The surface this binder covers is mostly a helix near the end of the target chain and the loop leading into it, with a serine-rich stretch from earlier in the sequence alongside. The target is a Whirly transcription factor from Enterobacteriaceae, possibly just one domain of it, and the binder is a helical miniprotein of 64 residues.

Target sequence: MMNDQLVVNGTRSQNIKVFGTACALELVINQEDTKASDNSEYSSPSDKFYLNLFVAPSSSSGGYEWTTENCVIMKLSMTEVMSLASVFLRIKNTFKIENRKTSHRSHSVYKNLSVEPNNKGGLLFKLGIVPIEKNTIEKFLHYIPVMEMDCVRVGLFLLGFVSLKMPLVSTESIITALRLAESKAK

Starting binder: MTIEEFQAALEELKPLDLTIYRIAKRDLDNFVAYIRENGETPDAAEARDFLYALAQEVIRHARQ

Folding the sequences together gives this model.
């Protein structure tokens, strides 16, 4: 039987996967362990939740390389999640995170994420790395075509994360804000 | 921003966009009920600021 922690986080509903021929995408809602920090300072209960995005290449033996060094991981900020949700819900056409300075396999890299319409319908999701220091790791780019129904699934999952971060704001108000922000940007 | 300021913004919004008014009004009513039960928690303060900003932005857009 799931405990209250698992019910709040939803063990199996706290992730979503999209499978492509070359790569797979996973989104995971995680909860920070706050006992590793001093709780004497104020913090919003919603601040403990964060979203990780994983892209794993397919394996020659079947399945995907979720646990190898070829899996790219990216923690998304709230604004990045909201923008990404807008694209998957087809409120916004494209979104990019360019040259995010971070680490991969203990090397300094730039991570680049983009999502845009796919010529054959749905969206084309890309995530790649470029090493900052030469001769450390090879640059690469993972591609995942996301079919229309999976766009809806991913968009709703991301919207669910936003609702979790702002539990006192209705989903309808969040969607209204996303649409209004896009109309301003034109 | 006060609850009274938020309510005033909603009254401005009502003739401009009734659909968004109804959504925001429901959120305000739920927010007020939450504060009465729990006080103004950090989550409540964040929600209040978000909803007020949304209302103000809709009003600004409708007046362009």

The structures and every effect on binding below are computed predictions, not measurements. Each step makes one or more swaps in the working design, meaning the best binder so far, and is compared with it. Swapped residues always belong to the binder.

The first step is H61N, in the binder's third helix, where the histidine rests against the target's L180 and S183. Here's what H61N is predicted to do to this binder: it leaves affinity about the same. The shorter asparagine only grazes the target's L180, S183 and K184, which suggests that the ring's packing adds little here. H61 stays.

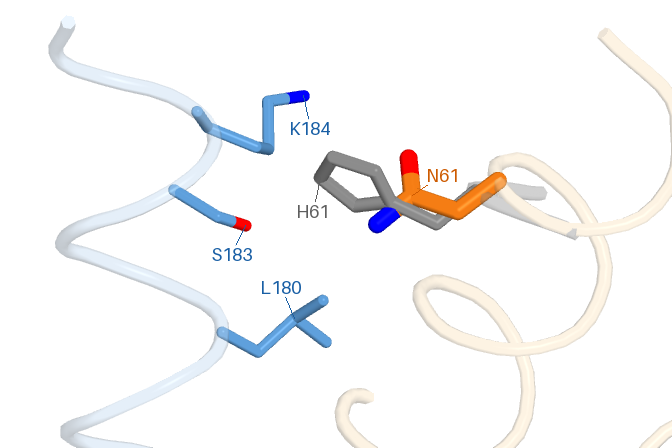
H61N beside the target's L180, S183 and K184, with the old side chain gray, the new one orange and target residues blue. Here and below, any dashes link polar atoms that lie close in one sampled model; the text goes by what most predictions agree on, which may be fewer bonds.

Next is R26H in the second helix, replacing an arginine that forms a salt bridge with the target's E172. For this variant, we'd expect binding on par with the working design's. The histidine finds no lasting partner, and binder E57 also stops packing against target K184. Surface salt bridges often earn little because water competes for both charges, which may be the case here. R26 is kept.

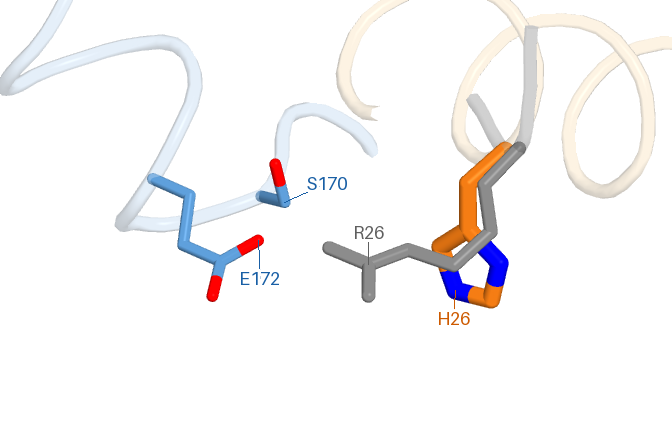
R26H with the target's S170 and E172.

D43S changes an aspartate near the start of the third helix that hydrogen-bonds to the target's S44 and S46 and lies against its P167. The modelled interface after D43S is plausibly as stable as before. Serine merely brushes the target's S44, P167 and L168, so those hydrogen bonds look dispensable. With nothing gained, the swap isn't carried forward.

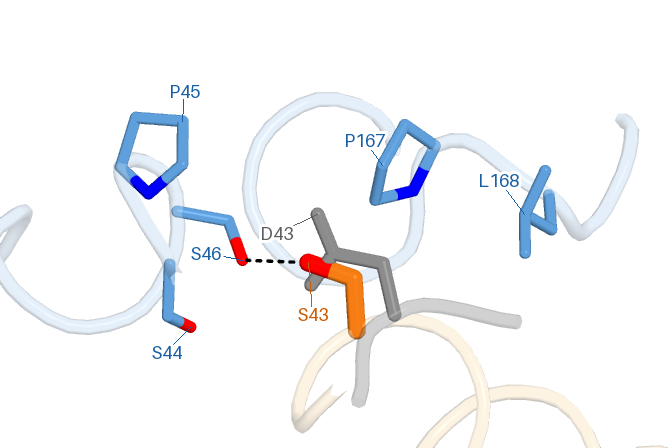
D43S with the target's S44, P45, S46, P167 and L168.

A47L and L54S come together, both in the third helix. A47 sits against the target's L168, while L54 covers its S173, T176 and A177. Binding-wise, the variant is predicted to be severely impaired. It has no reliable placement on the target, so there are no new contacts to read. Leucine could crowd position 47, or serine could leave a hydrophobic patch bare, but this step can't separate the two. Both are dropped.

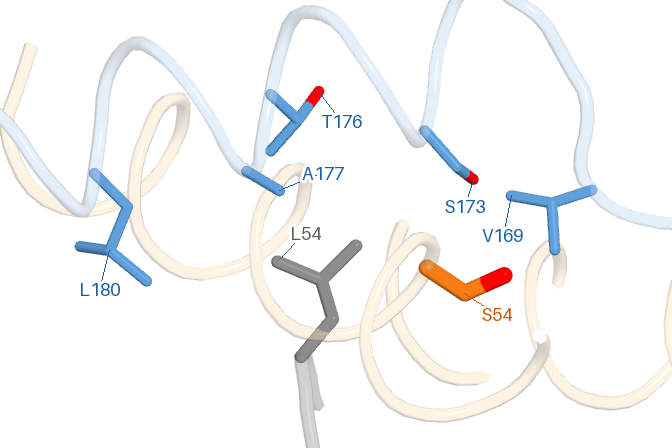
L54S overlaid on the working design's pose, with the target's V169, S173, T176, A177 and L180.

A47K alone puts lysine in place of that alanine beside the target's L168. Predicted affinity relative to the working design falls sharply. The bound arrangement becomes uncertain, so the reason is an inference: a long, charged side chain probably fits badly where a methyl group met a leucine. The alanine stays.

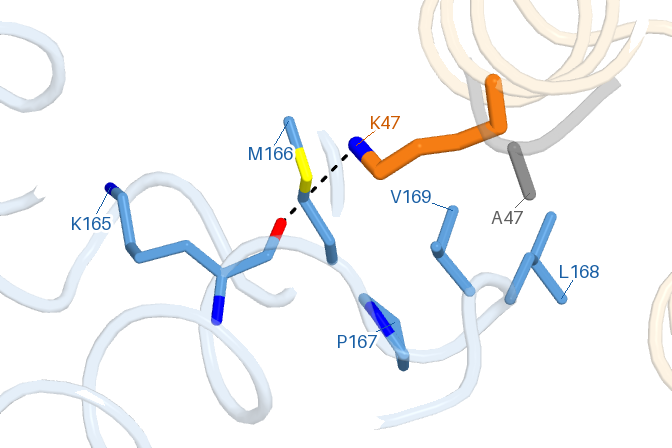
A47K beside the target's K165 through V169.

D27L is paired with P42K. D27, in the second helix, nestles against the target's S170 and hydrogen-bonds to its backbone and side chain, as well as to target S173. P42, in the third helix, touches target S44. Assessed computationally, this binder badly underperforms the working design. No trustworthy complex emerges. Leucine can't supply the aspartate's hydrogen bonds, but replacing a proline near the start of a helix could matter too. Neither swap is kept.

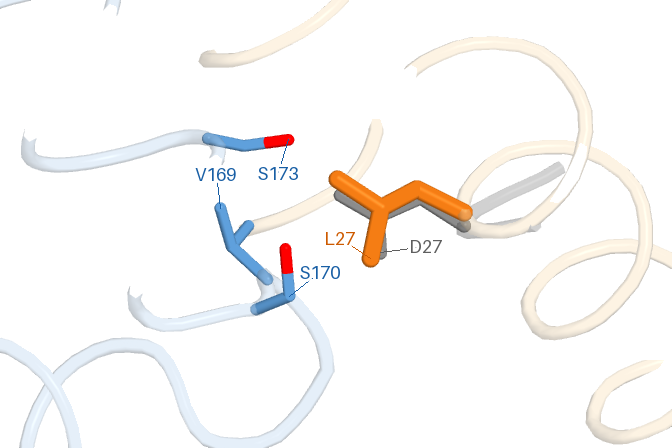
D27L superimposed on the working design's pose, near the target's V169, S170 and S173.

L51Q replaces a third-helix leucine that leans on the target's V169. Here's what L51Q does in the prediction: it keeps affinity roughly unchanged. The glutamine hydrogen-bonds to the backbone of target L168, so a polar contact may be making up for a hydrophobic one, or neither may count for much. The working design retains L51.

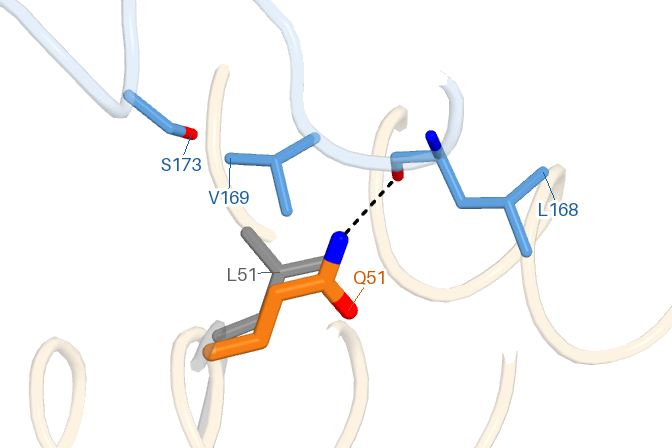
L51Q with the target's L168, V169 and S173.

A44F puts an aromatic ring early in the third helix, where alanine only skims the target's L168. For the A44F variant, we'd expect weaker binding than the working design's. Its position on the target is too uncertain to assign contacts. Phenylalanine can pair well with leucine when there is room, and my guess is that there is too little beside this loop. A44 remains.

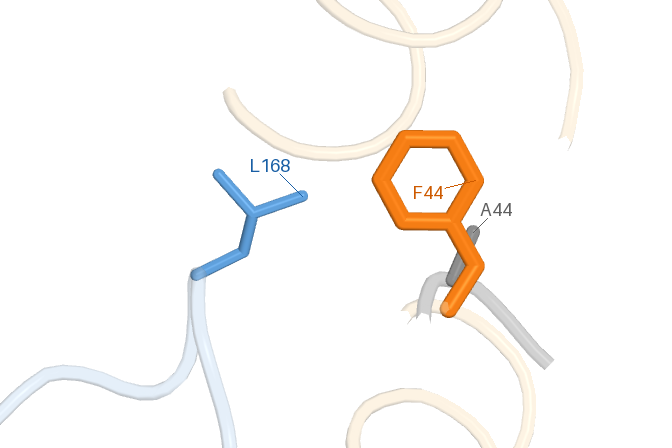
A44F next to the target's L168.

D27L now appears with E57Y. The aspartate is the one bonded to the target's S170 and S173, and E57, late in the third helix, lies along target K184 and forms a salt bridge with it. The modelled interface after these swaps is plausibly far less stable. The binder has no convincing docked position. Sharing D27L with the earlier pair makes that swap a suspect, though tyrosine's effect isn't isolated. Both are discarded.

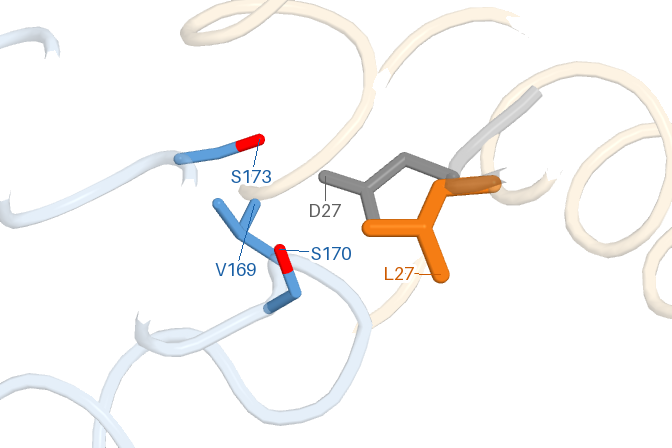
D27L from the variant with E57Y, laid over the working design's pose beside the target's V169, S170 and S173.

D27A by itself trims the side chain facing the target's S170 and S173 to a methyl group. Binding-wise, the variant is computed to be greatly impaired, and it can't be placed with any confidence. With no second swap or added bulk to blame, the likely cause is the missing carboxylate. Aspartate is well suited to accepting hydrogen bonds from backbone and serine hydroxyls where a loop turns into a helix, as the target does here. D27 stays.

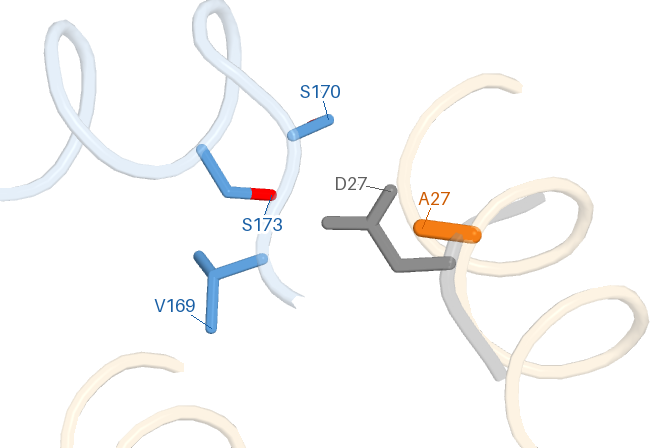
D27A set on the working design's pose, with the target's V169, S170 and S173.

E46Q turns a third-helix glutamate into its neutral amide. The glutamate makes only glancing contact with the target's S44, S46, K165 and M166. For this variant, predicted affinity relative to the working design rises. Glutamine hydrogen-bonds to the backbone of target K165 and packs against M166. Elsewhere, binder H61 gains a hydrogen bond to target S183, and binder L51 loses its contact with target V169. A likely explanation is that an amide can donate a hydrogen bond to a backbone carbonyl, which a carboxylate can't, and is easier to bury beside methionine. E46Q joins the working design.

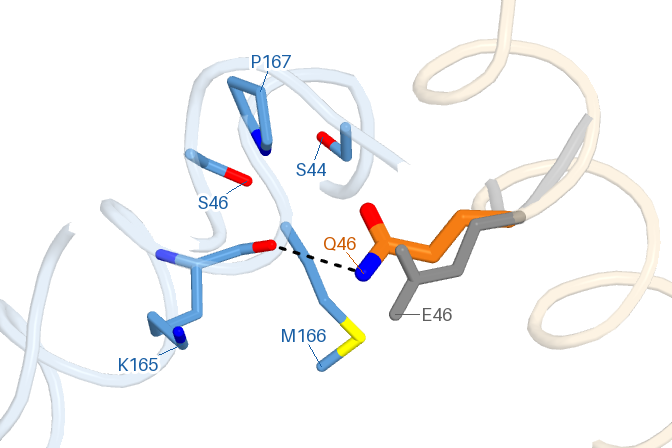
E46Q among the target's S44, S46, K165, M166 and P167.

On that background, D27Q and A47E change the aspartate bonded to the target's S170 and S173 and the alanine against its L168. Assessed together, the swaps give a binder predicted to fall far short of the working design. There is no dependable bound structure. Glutamine may lack the charge and geometry that position 27 needs, and glutamate at 47 may be as awkward as lysine appears to be. Either could be enough, and neither is carried forward.

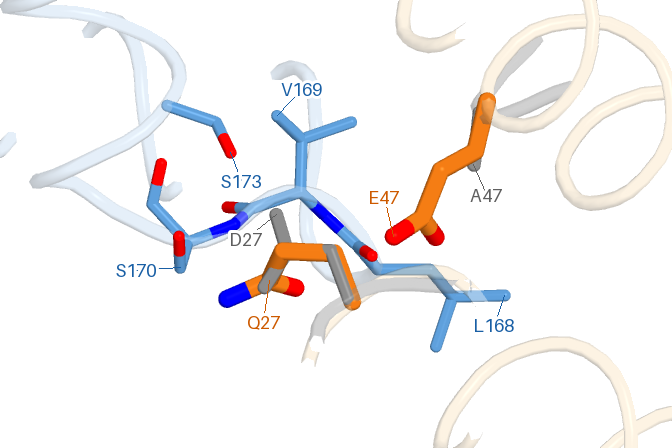
D27Q and A47E overlaid on the working design's pose, with the target's L168, V169, S170 and S173.

V58G removes a third-helix side chain that rests on the target's L180. Here's what V58G is expected to do: it raises affinity. Glycine hardly reaches L180, and the contacts don't explain the gain. Removing a branched side chain might let the helices settle together more comfortably, but that is speculation, especially as glycine usually costs helix stability. The working design now carries E46Q and V58G.

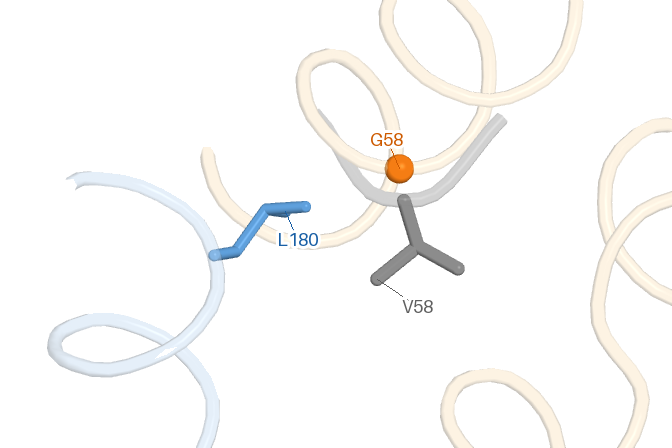
V58G opposite the target's L180.

L28A and E57M follow as a pair. L28, in the second helix, has no regular contact with the target, while E57 at this point touches the target's L180 and K184 and makes its salt bridge to the lysine. We'd expect this variant to bind more strongly than the working design. A28 still has no steady partner, and M57 lies across the target's A177, L180 and A181. A flexible, nonpolar side chain plausibly suits that patch better than a charged one, although an indirect contribution from L28A can't be excluded. Both swaps are adopted.

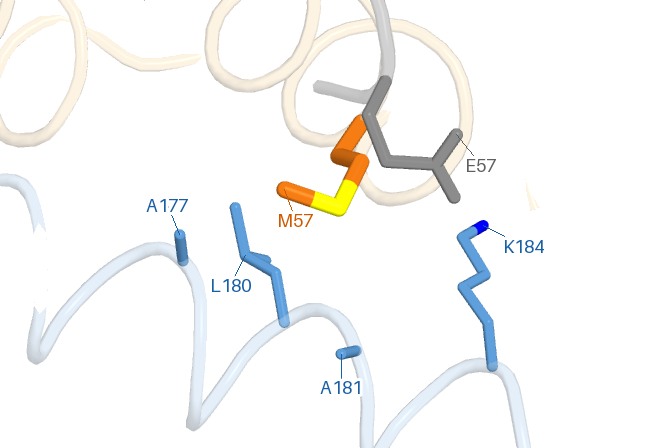
E57M with the target's A177, L180, A181 and K184.

H61K revisits the histidine, which now sits on the target's L180 and hydrogen-bonds to its S183. The predicted interface after H61K is plausibly about as stable as before. Lysine keeps the L180 contact, presumably through its hydrocarbon stem, and gives up the hydrogen bond. Taken with H61N, this suggests a tolerant position. Histidine is retained.

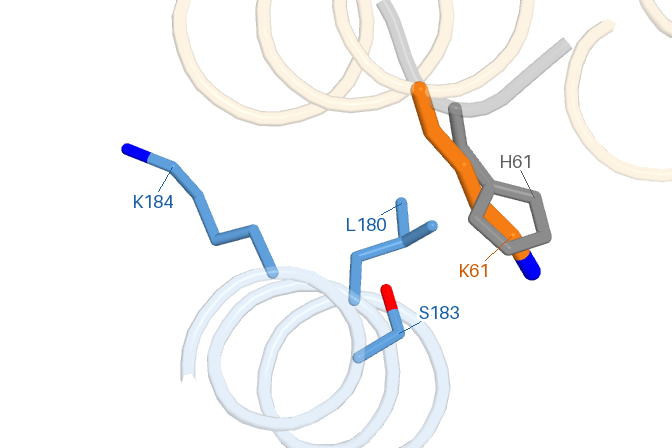
H61K with the target's L180, S183 and K184.

Q7E adds a negative charge in the first helix, at a glutamine with no persistent target contact. Binding-wise, the variant is predicted to be essentially unchanged. Glutamate doesn't engage the target either, probably because the position is too far from the interface. Q7 stays.

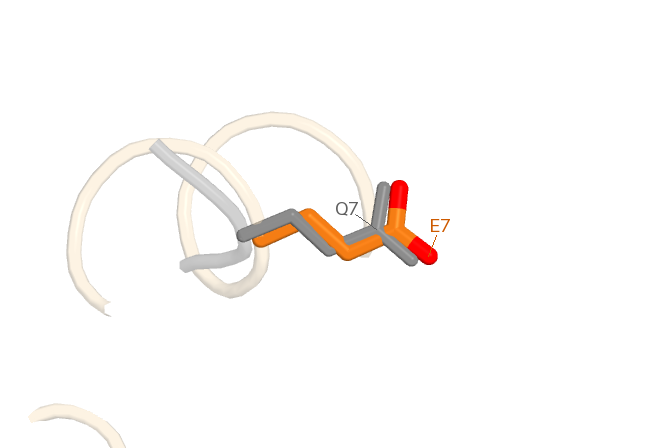
Q7E, with no target residue near enough to draw.

F50D puts aspartate in the middle of the third helix, where the phenylalanine now fits among the target's M166, V169, S173, I174 and A177. Computed affinity relative to the working design falls steeply. Of those partners, aspartate keeps only M166. Binder Q46 also loses its hold on the target's K165 and M166, although binder L51 regains contact with target V169. A short, charged group likely leaves this largely hydrophobic site unfilled and is costly to strip of water. F50 is kept.

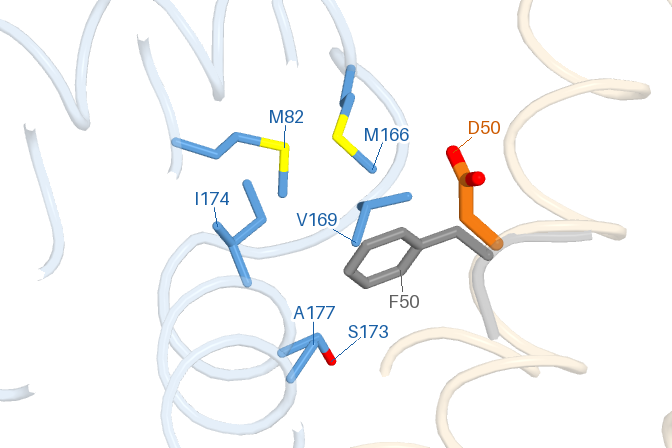
F50D among the target's M82, M166, V169, S173, I174 and A177.

L54G, one helical turn along, removes the leucine covering the target's S173, T176 and A177. Assessed in the same way, the binder is predicted to underperform the working design by a wide margin. Glycine makes only faint contact with target L180, and binder F50 loses touch with target S173, while binder P42 picks up target S44. Lost packing in the middle of the interface is the probable cause, perhaps with a floppier helix. Lost packing would also fit the earlier variant containing L54S. The leucine stays.

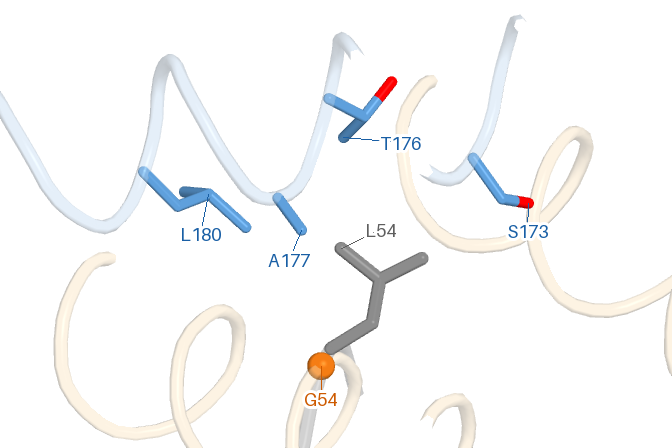
L54G with the target's S173, T176, A177 and L180.

The best design overall carries L28A, E46Q, E57M and V58G. It is predicted to bind far better than the starting binder, and its interface is modelled with confidence.

Final binder: MTIEEFQAALEELKPLDLTIYRIAKRDADNFVAYIRENGETPDAAQARDFLYALAQMGIRHARQ

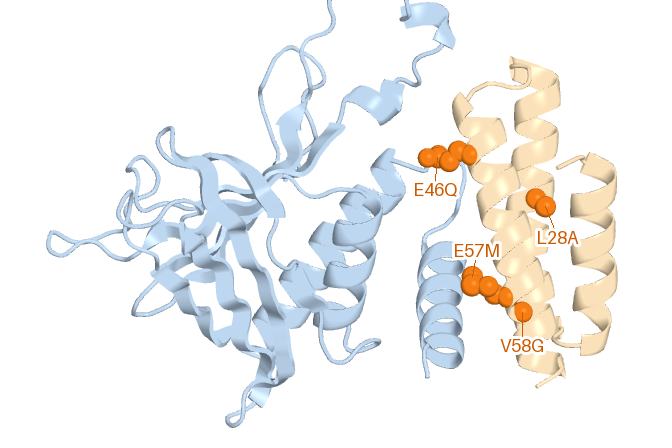
The whole final complex, with the target pale blue, the binder pale orange and the side chains that differ from the start as orange spheres.

For this target, the predictions favor a hydrophobic center with well-placed polar groups beside it. Keep large nonpolar side chains at binder positions 50 and 54: phenylalanine for the site around the target's M166, V169 and I174, and leucine over its T176 and A177. Keep aspartate at binder position 27 to meet the target's S170 and S173, since every variant lacking it is predicted to bind far more weakly.

Around that center, the predictions prefer a neutral amide to an acid at binder position 46, facing the backbone of target K165. They also favor glycine over valine at 58, for unclear reasons, and methionine at 57, with the caveat that it is only seen alongside L28A. Binder positions 7, 26, 43, 51 and 61 tolerate the swaps tried, so a salt bridge or hydrogen bond in a model isn't necessarily one the interface depends on.

Next to the target's L168, the predictions favor small residues, with alanine at binder positions 44 and 47. The things to avoid are a bulky ring at 44, a long charged side chain at 47, an acid at 50, an empty space at 54 and the loss of the carboxylate at 27.